Client: The target is nitrogen fixation protein NifQ, from Rhodospirillales: MPPPYGPDLSPCGADSLDTYLFGRILALAATAPARPLTAATGLTRAALERLLRRHLPDRLALLDAVPPDAGTGEDAPEEPDLRQLLLEHGATGAEEEVWLAAIVARRSLEPNHLWQDLGLASRADLNALFRRHFPALVRRNAGDMKWKKFFYRELCRREGMLICKSPNCEVCTDVHACFGQEDGPALLTGLWR
The starting minibinder is: MKASRIEEDDDGDILLAVAITDKDGRRRKVYAAGTREQVIEFVEEYLERDDVPELREVLERLR

Predicted complex (target, then binder):
Amino acid sequence: MPPPYGPDLSPCGADSLDTYLFGRILALAATAPARPLTAATGLTRAALERLLRRHLPDRLALLDAVPPDAGTGEDAPEEPDLRQLLLEHGATGAEEEVWLAAIVARRSLEPNHLWQDLGLASRADLNALFRRHFPALVRRNAGDMKWKKFFYRELCRREGMLICKSPNCEVCTDVHACFGQEDGPALLTGLWR
Amino acid sequence: MKASRIEEDDDGDILLAVAITDKDGRRRKVYAAGTREQVIEFVEEYLERDDVPELREVLERLR
């Protein structure tokens, strides 16, 4: 029987995937000069400390620039609903899902593709994140729609509003607008280390 | 919480999120995605049915 994982899918086992993902996420989020890490991630200082101690204990110094009373910043209108959407589709109820729901909701407000704004190396990394932590969302996005667009369509459905129509991927006058590759450079240009 | 957010994605679509208080006094979220013209039309149609100031402000920003 073939192994389920190749060298390009994950650095190591399941714990190594989380360490890898959080390492890249926090590395990019920490580069934002205008915001403390709490605001960049949507996580409290206490949550960031727990995350770092569990997954990146050699990076605890990232908290040195975060004031003890720093807030998580003001929510955009969609953030509470995005967090709820993600948590409802979590794999196990693990604390990592709570942290990732906040992170994904906050980083979705940035202007690039979601994988880029999460500091990941590719859309494949983002799909690995969702398969591990939110597999029910992967099943709902079986058509592999661009993730931010998929989120807004799901939020439209959940609010009982009129179904968002355009570009109407079901009518598909331009299927590439909904399902094309998310090309572009990784935003982490310097290697973490 | 911010009252509204308007973003243009890399496909040229508008992504809209707005917190409103509807005519019944309920807090609601209004989400839309589409071309600028389609989002404008959606907001105009909503305002015909429920003239909320939050969407009036959004309409001015879209135009």
């Amino acid at each position: 029987m073939p192994p389920p994982y190749g060298p390009d899918l994950s650095p190591c086992g399941a714990d190594s995937l989380d360490t890898y993902l959080f390492g890249r996420i926090l590395a990019l989020a920490a580069t934002a000069p205008a915001r403390p890490l709490t605001a960049a991630t949507g996580l409290t200082r206490a949550a960031l400390e727990r995350l770092l101690r569990r997954h990146l204990p050699d990076r605890l110094a990232l908290l040195d620039a975060v004031p003890p009373d720093a807030g998580t910043g003001e929510d955009a209108p969609e953030e509470p609903d995005l967090r709820q959407l993600l948590l409802e589709h979590g794999a196990t109820g693990a604390e990592e899902e709570v942290w990732l729901a906040a992170i994904v909701a906050r980083r979705s407000l940035e202007p690039n593709h979601l994988w880029q704004d999460l500091g990941l190396a590719s859309r494949a990394d983002l799909n690995a994140l969702f398969r591990r932590h939110f597999p029910a969302l992967v099943r709902r996005n079986a058509g592999d729609m661009k993730w931010k667009k998929f989120f807004y369509r799901e939020l439209c459905r959940r609010e009982g509003m009129l179904i968002c129509k355009s570009p109407n991927c079901e009518v598909c006058t331009d299927v590439h607008a909904c399902f094309g590759q998310e090309d572009g450079p990784a935003l982490l240009t310097g290697l973490w280390r | 919480m911010k009252a509204s957010r308007i973003e243009e994605d890399d496909d040229g679509d508008i992504l809209l999120a707005v917190a409103i208080t509807d005519k019944d006094g309920r807090r609601r979220k209004v989400y839309a995605a589409g071309t600028r013209e389609q989002v404008i039309e959606f907001v105009e149609e909503y305002l015909e049915r429920d003239d909320v100031p939050e969407l009036r402000e959004v309409l001015e920003r879209l135009r």

Consultant: Every structure and effect on binding here is a computed prediction, not a measurement.

Client: Which direction does binding move with S4A/Y31W/Y46R?

Consultant: Sharply downward, by prediction. The binder's Y31, on its third strand, lies against the target's helices and hydrogen-bonds to target D81. Tryptophan loses that bond and the packing on target Y152, while positions 4 and 46 remain marginal. The larger ring may fit poorly, though three simultaneous mutations leave the cause open. The starting design remains the current lead.

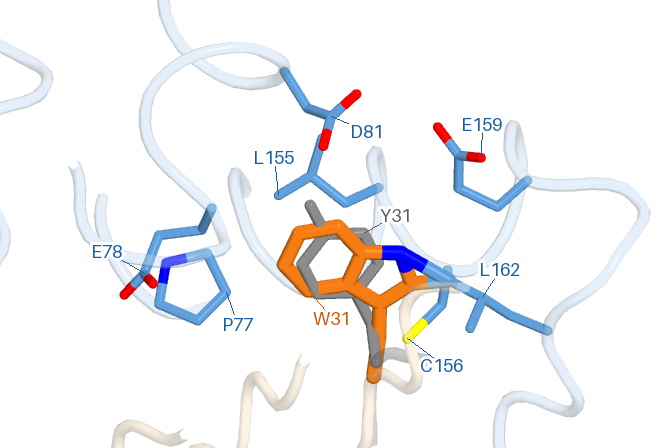
Y31W, with the old side chain gray, the new one orange, and target residues including E78, D81 and L155 blue. The close-ups each come from a single predicted structure, whose polar contacts are dashed; the text follows the consensus of the predictions, so the two can differ.

Client: Does K29V cost us anything in binding?

Consultant: No, predicted binding holds. Valine, on the same strand, still rests on target P77 but gives up lysine's salt bridge to target D81 and hydrogen bond to the P77 backbone. New contacts from binder R5 and D10 may compensate. The current lead stays.

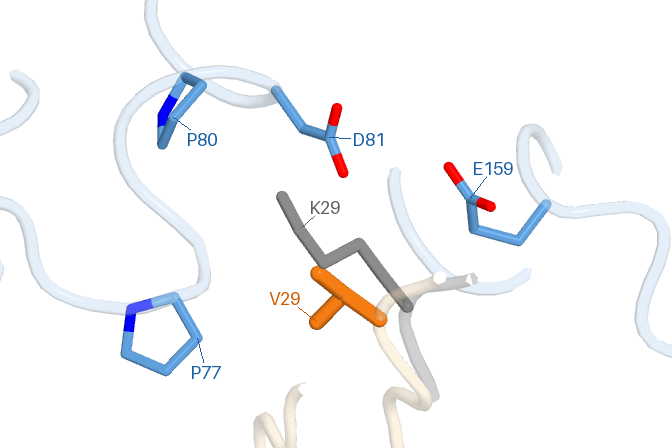
K29V beside target P77, P80 and D81.

Client: Claim: E7R/D11K is a better binder than the current lead. Agree or disagree?

Consultant: Disagree; it is predicted to bind worse, so it is dropped. The binder's loop residue D11 pairs with target K146 and K149, and lysine replaces those salt bridges with a like charge near K146. R7 hydrogen-bonds to the backbone of target S108 but sits close to target K148. Either repulsion could contribute.

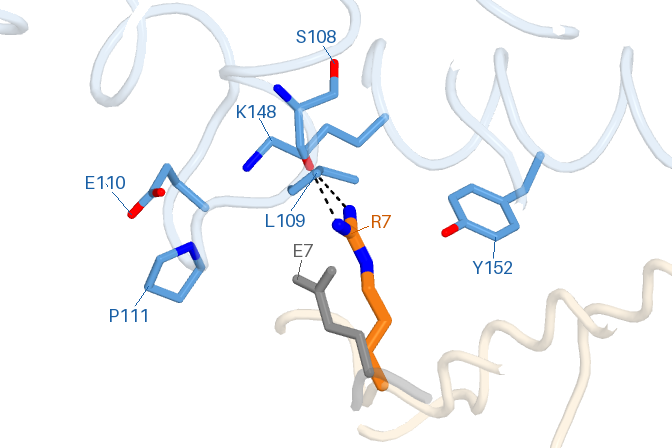
E7R near target S108, E110 and K148.

Client: True or false: relative to the current lead, K29I would favor binding.

Consultant: False; the prediction disfavors it, and it is set aside. Like valine, isoleucine keeps only the packing on target P77. Valine's gains elsewhere are absent, which may matter, but the contacts at position 29 don't explain the difference.

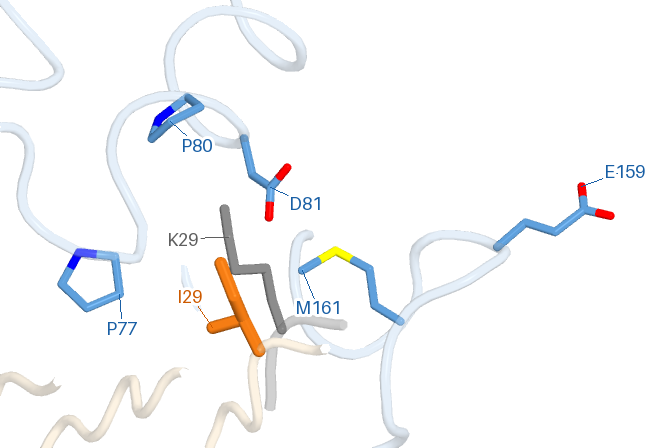
K29I beside target P77, P80 and D81.

Client: After V18P/Y31V, how well does this binder bind?

Consultant: Probably far less well, and the modelled placement is too uncertain to read contacts from. Proline removes a backbone hydrogen-bond donor from the binder's second strand and could distort the sheet, while valine has much less reach than Y31. Either might be responsible, and neither is kept.

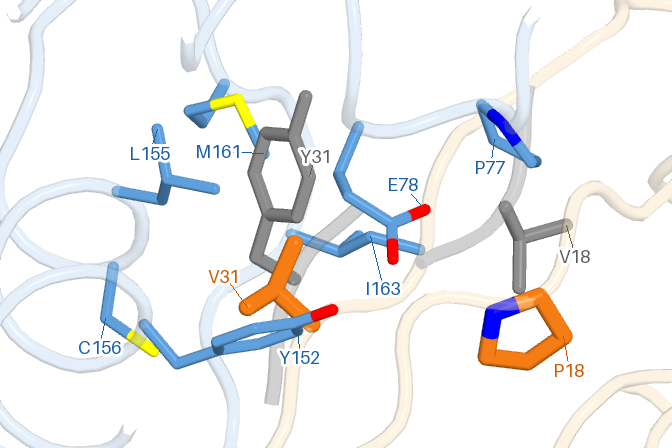
V18P/Y31V with target P77, E78, Y152 and L155.

Client: Which way does binding go with Y31M?

Consultant: It stays about flat in the prediction. Methionine loses the hydrogen bond to target D81 but keeps packing on target E78, Y152 and L155, and reaches M161. Its backbone also pairs with target I163 and K165. A flexible hydrophobic side chain seems an adequate substitute, but the current lead keeps tyrosine.

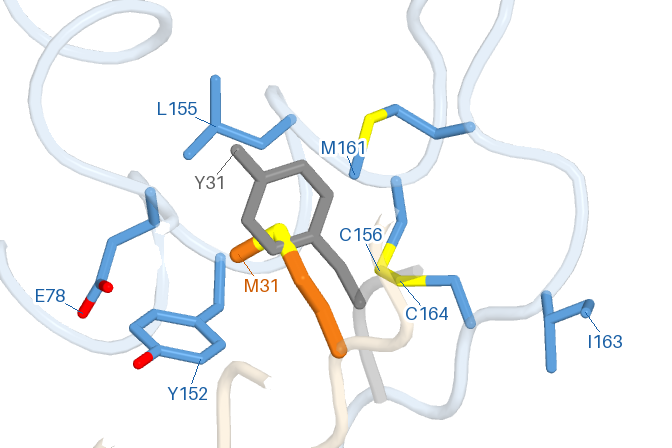
Y31M among target E78, Y152, L155 and M161.

Client: Is there a binding cost to E7V?

Consultant: None is predicted. E7, on the binder's first strand, only grazes the target around S108 to P111 and K148, and valine makes no lasting contact. The glutamate looks dispensable, but removing it gains nothing, so it stays.

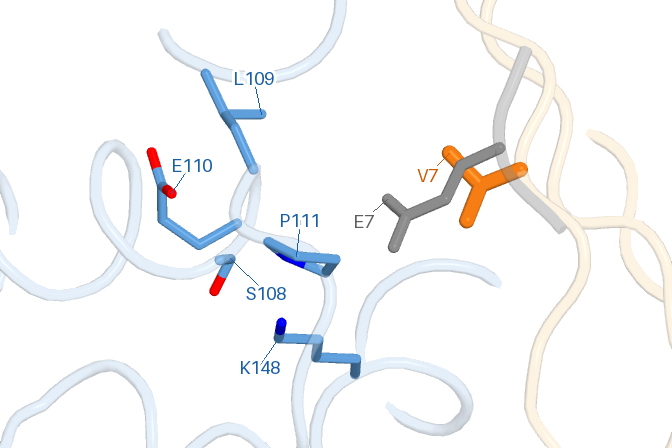
E7V near target L109, P111 and K148.

Client: Claim: K2R/E48A binds better than the current lead. Do you agree?

Consultant: Agreed, it is predicted to bind better and becomes the current lead. In the binder's N-terminal loop, arginine keeps lysine's contacts with target E74 and D75 and adds packing on A76. Its broad, positive tip plausibly suits this acidic loop. Helix position 48 has no persistent target contact either way, though binder E45 gains a salt bridge to target K165. The credit can't be divided between the mutations.

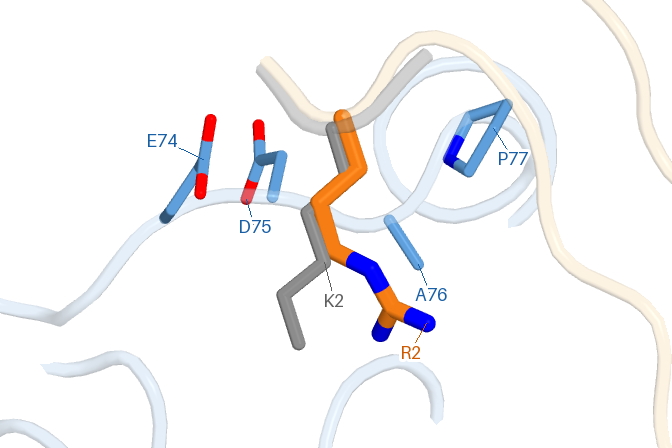
K2R along target E74, D75 and A76.

Client: True or false: adding Q38E would favor binding.

Consultant: True, as modelled, and this mutant becomes the current lead. On the binder's helix, glutamine brushes target P167, whereas glutamate brushes target K165. A negative charge near that lysine may help, but no salt bridge forms and the one from binder E45 disappears, so the contacts don't really explain the gain.

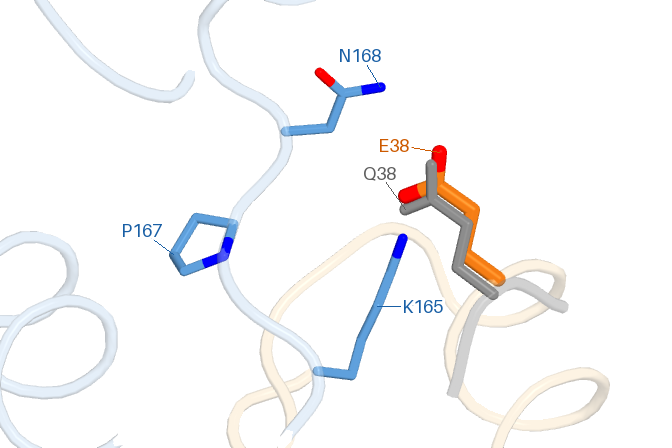
Q38E near target K165, P167 and N168.

Client: How well does the binder do after M1E/E7K?

Consultant: Probably less well, so neither mutation is carried forward. E1 keeps a backbone hydrogen bond to target E74 but loses methionine's packing on target D75 and P77. K7 hydrogen-bonds to the backbone of target S108 and E110, yet brings positive charge near K148. Lost packing and repulsion are both plausible causes.

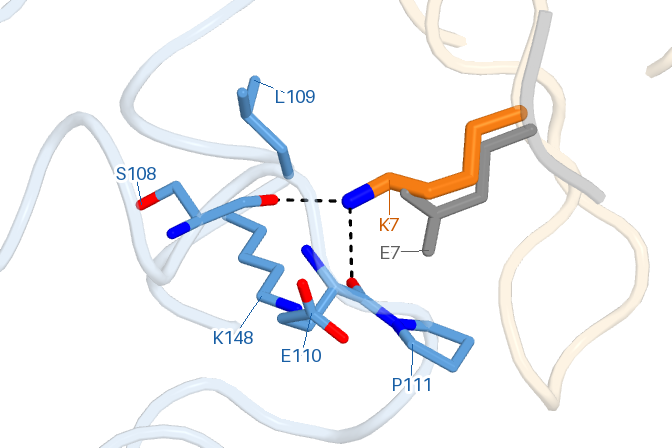
E7K near target S108, E110 and K148.

Client: Where does binding move with E7K alone?

Consultant: Steeply downward, in the prediction, and the current lead stands. Where glutamate hardly touches the target, lysine packs on target P111 and hydrogen-bonds to the E110 backbone, but again approaches K148. Since valine is tolerated and both arginine and lysine appear in weaker mutants, repulsion is the likely problem. Why the drop is smaller alongside M1E is unclear.

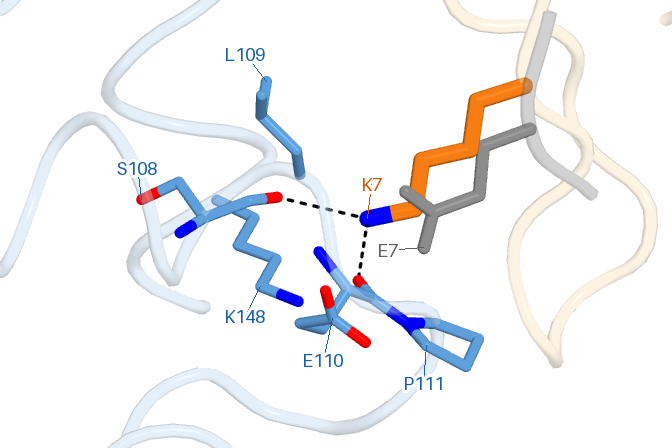
E7K beside target E110, P111 and K148.

Client: Does D9N/A33E/Y46H cost any binding?

Consultant: Yes, predicted binding falls, and the mutant is dropped. Neutral N9 loses its salt bridge to target K149, as does binder D11. E33 forms its own bridge to K149 and a hydrogen bond to target S166, but gives up alanine's packing on target Y152 and P167 and its backbone pairing with K165. H46 loses tyrosine's packing on target I163. The new polar contacts apparently don't cover the combined losses.

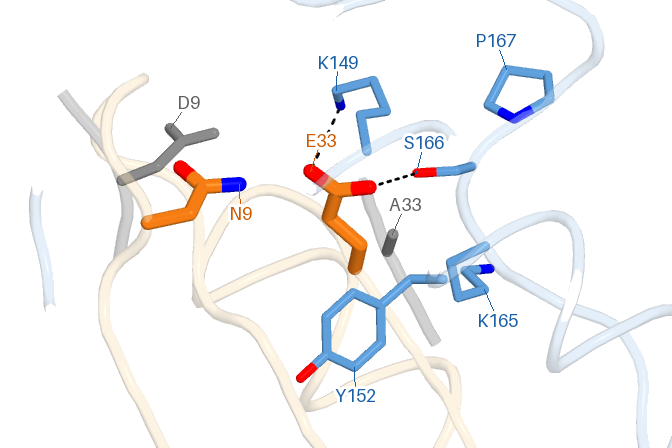
D9N/A33E around target K149, Y152 and S166.

Client: Claim: A17S/V30L improves on the current lead. Agree or disagree?

Consultant: Disagree; it is computed to be about equal and isn't adopted. S17, on the binder's second strand, keeps alanine's packing on target P77 and E78 and adds hydrogen bonds to E78 and Y152. L30 packs on target I163, which valine only skims. The new bonds may merely repay the cost of taking polar groups out of water.

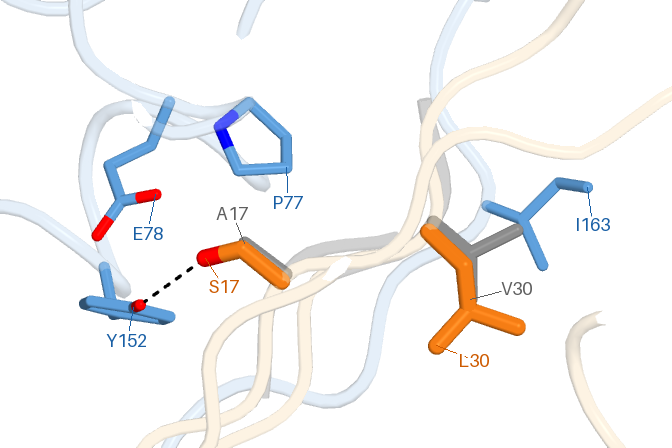
A17S/V30L with target P77, E78, Y152 and I163.

Client: True or false: L15F/A33L/T35P would favor binding over the current lead.

Consultant: True, by prediction, making it the current lead. F15 keeps leucine's packing on target Y152 and extends to E78. L33 holds on to Y152 and reaches target R153, though it loses the P167 contact and backbone pairing with K165. In the following binder loop, P35 settles against target K165, where threonine has no stable contact. Fuller hydrophobic coverage around Y152 is a reasonable explanation, but no single mutation can take the credit.

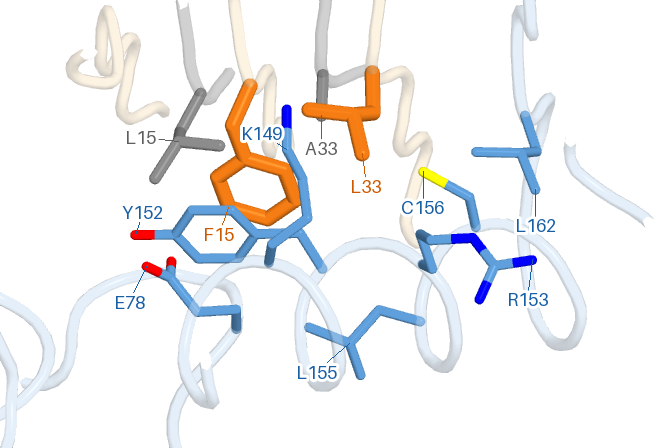
L15F/A33L around target E78, Y152 and R153.

Client: After D13S, how well does it bind?

Consultant: Probably about as well as before. Serine loses the binder's second-strand salt bridge to target K149, and binder D10 and D11 lose theirs to target K146. D9 and D11 still pair with K149, which may make D13 redundant. The current lead is unchanged.

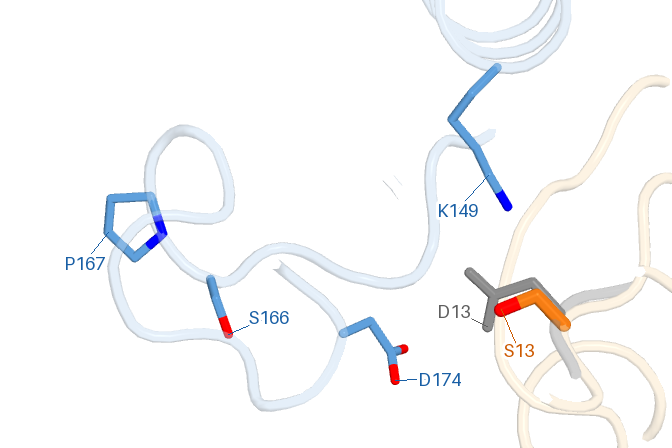
D13S near target K149, S166 and P167.

Client: Which design is best overall?

Consultant: The one carrying K2R/L15F/A33L/T35P/Q38E/E48A, which has a confidently modelled interface and is predicted to bind far better than the start: MRASRIEEDDDGDIFLAVAITDKDGRRRKVYALGPREEVIEFVEEYLARDDVPELREVLERLR

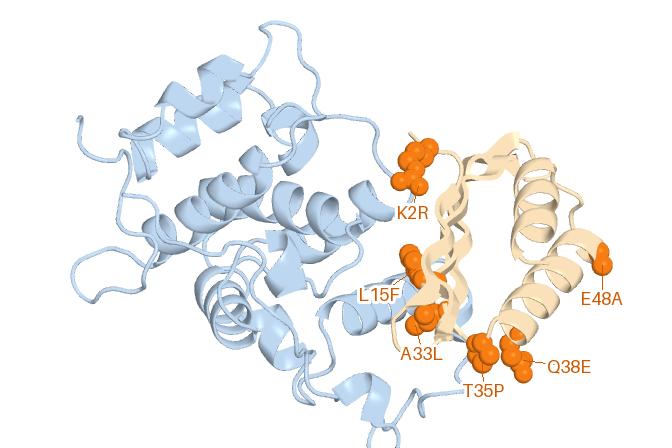
The final complex, with the target pale blue, the binder pale orange and the mutated side chains as orange spheres.

Client: What does this target want from a binder?

Consultant: The predictions favor a sheet with hydrophobic side chains facing the target's helices. Binder F15 and L33 cover target Y152, small A17 sits against target P77 and E78, and position 31 takes tyrosine or methionine against E78 and L155. At the edge, binder P35 meets target K165, and binder F42 rests on target M161 and I163.

Around that core, they favor complementary charge. Binder R2, R5 and K29 face the target's acidic stretch from E74 to D81. Binder aspartates 9 to 11 face target K146 and K149, with D13 apparently optional, and glutamate is preferred to glutamine at binder position 38.

The clearest thing to avoid is positive charge at binder position 7, near target K148, followed by isoleucine at 29. Lysine at 11, glutamate at 1 or 33, asparagine at 9, proline at 18, tryptophan or valine at 31, and arginine or histidine at 46 are also suspect, though each appears only in combinations predicted to weaken binding.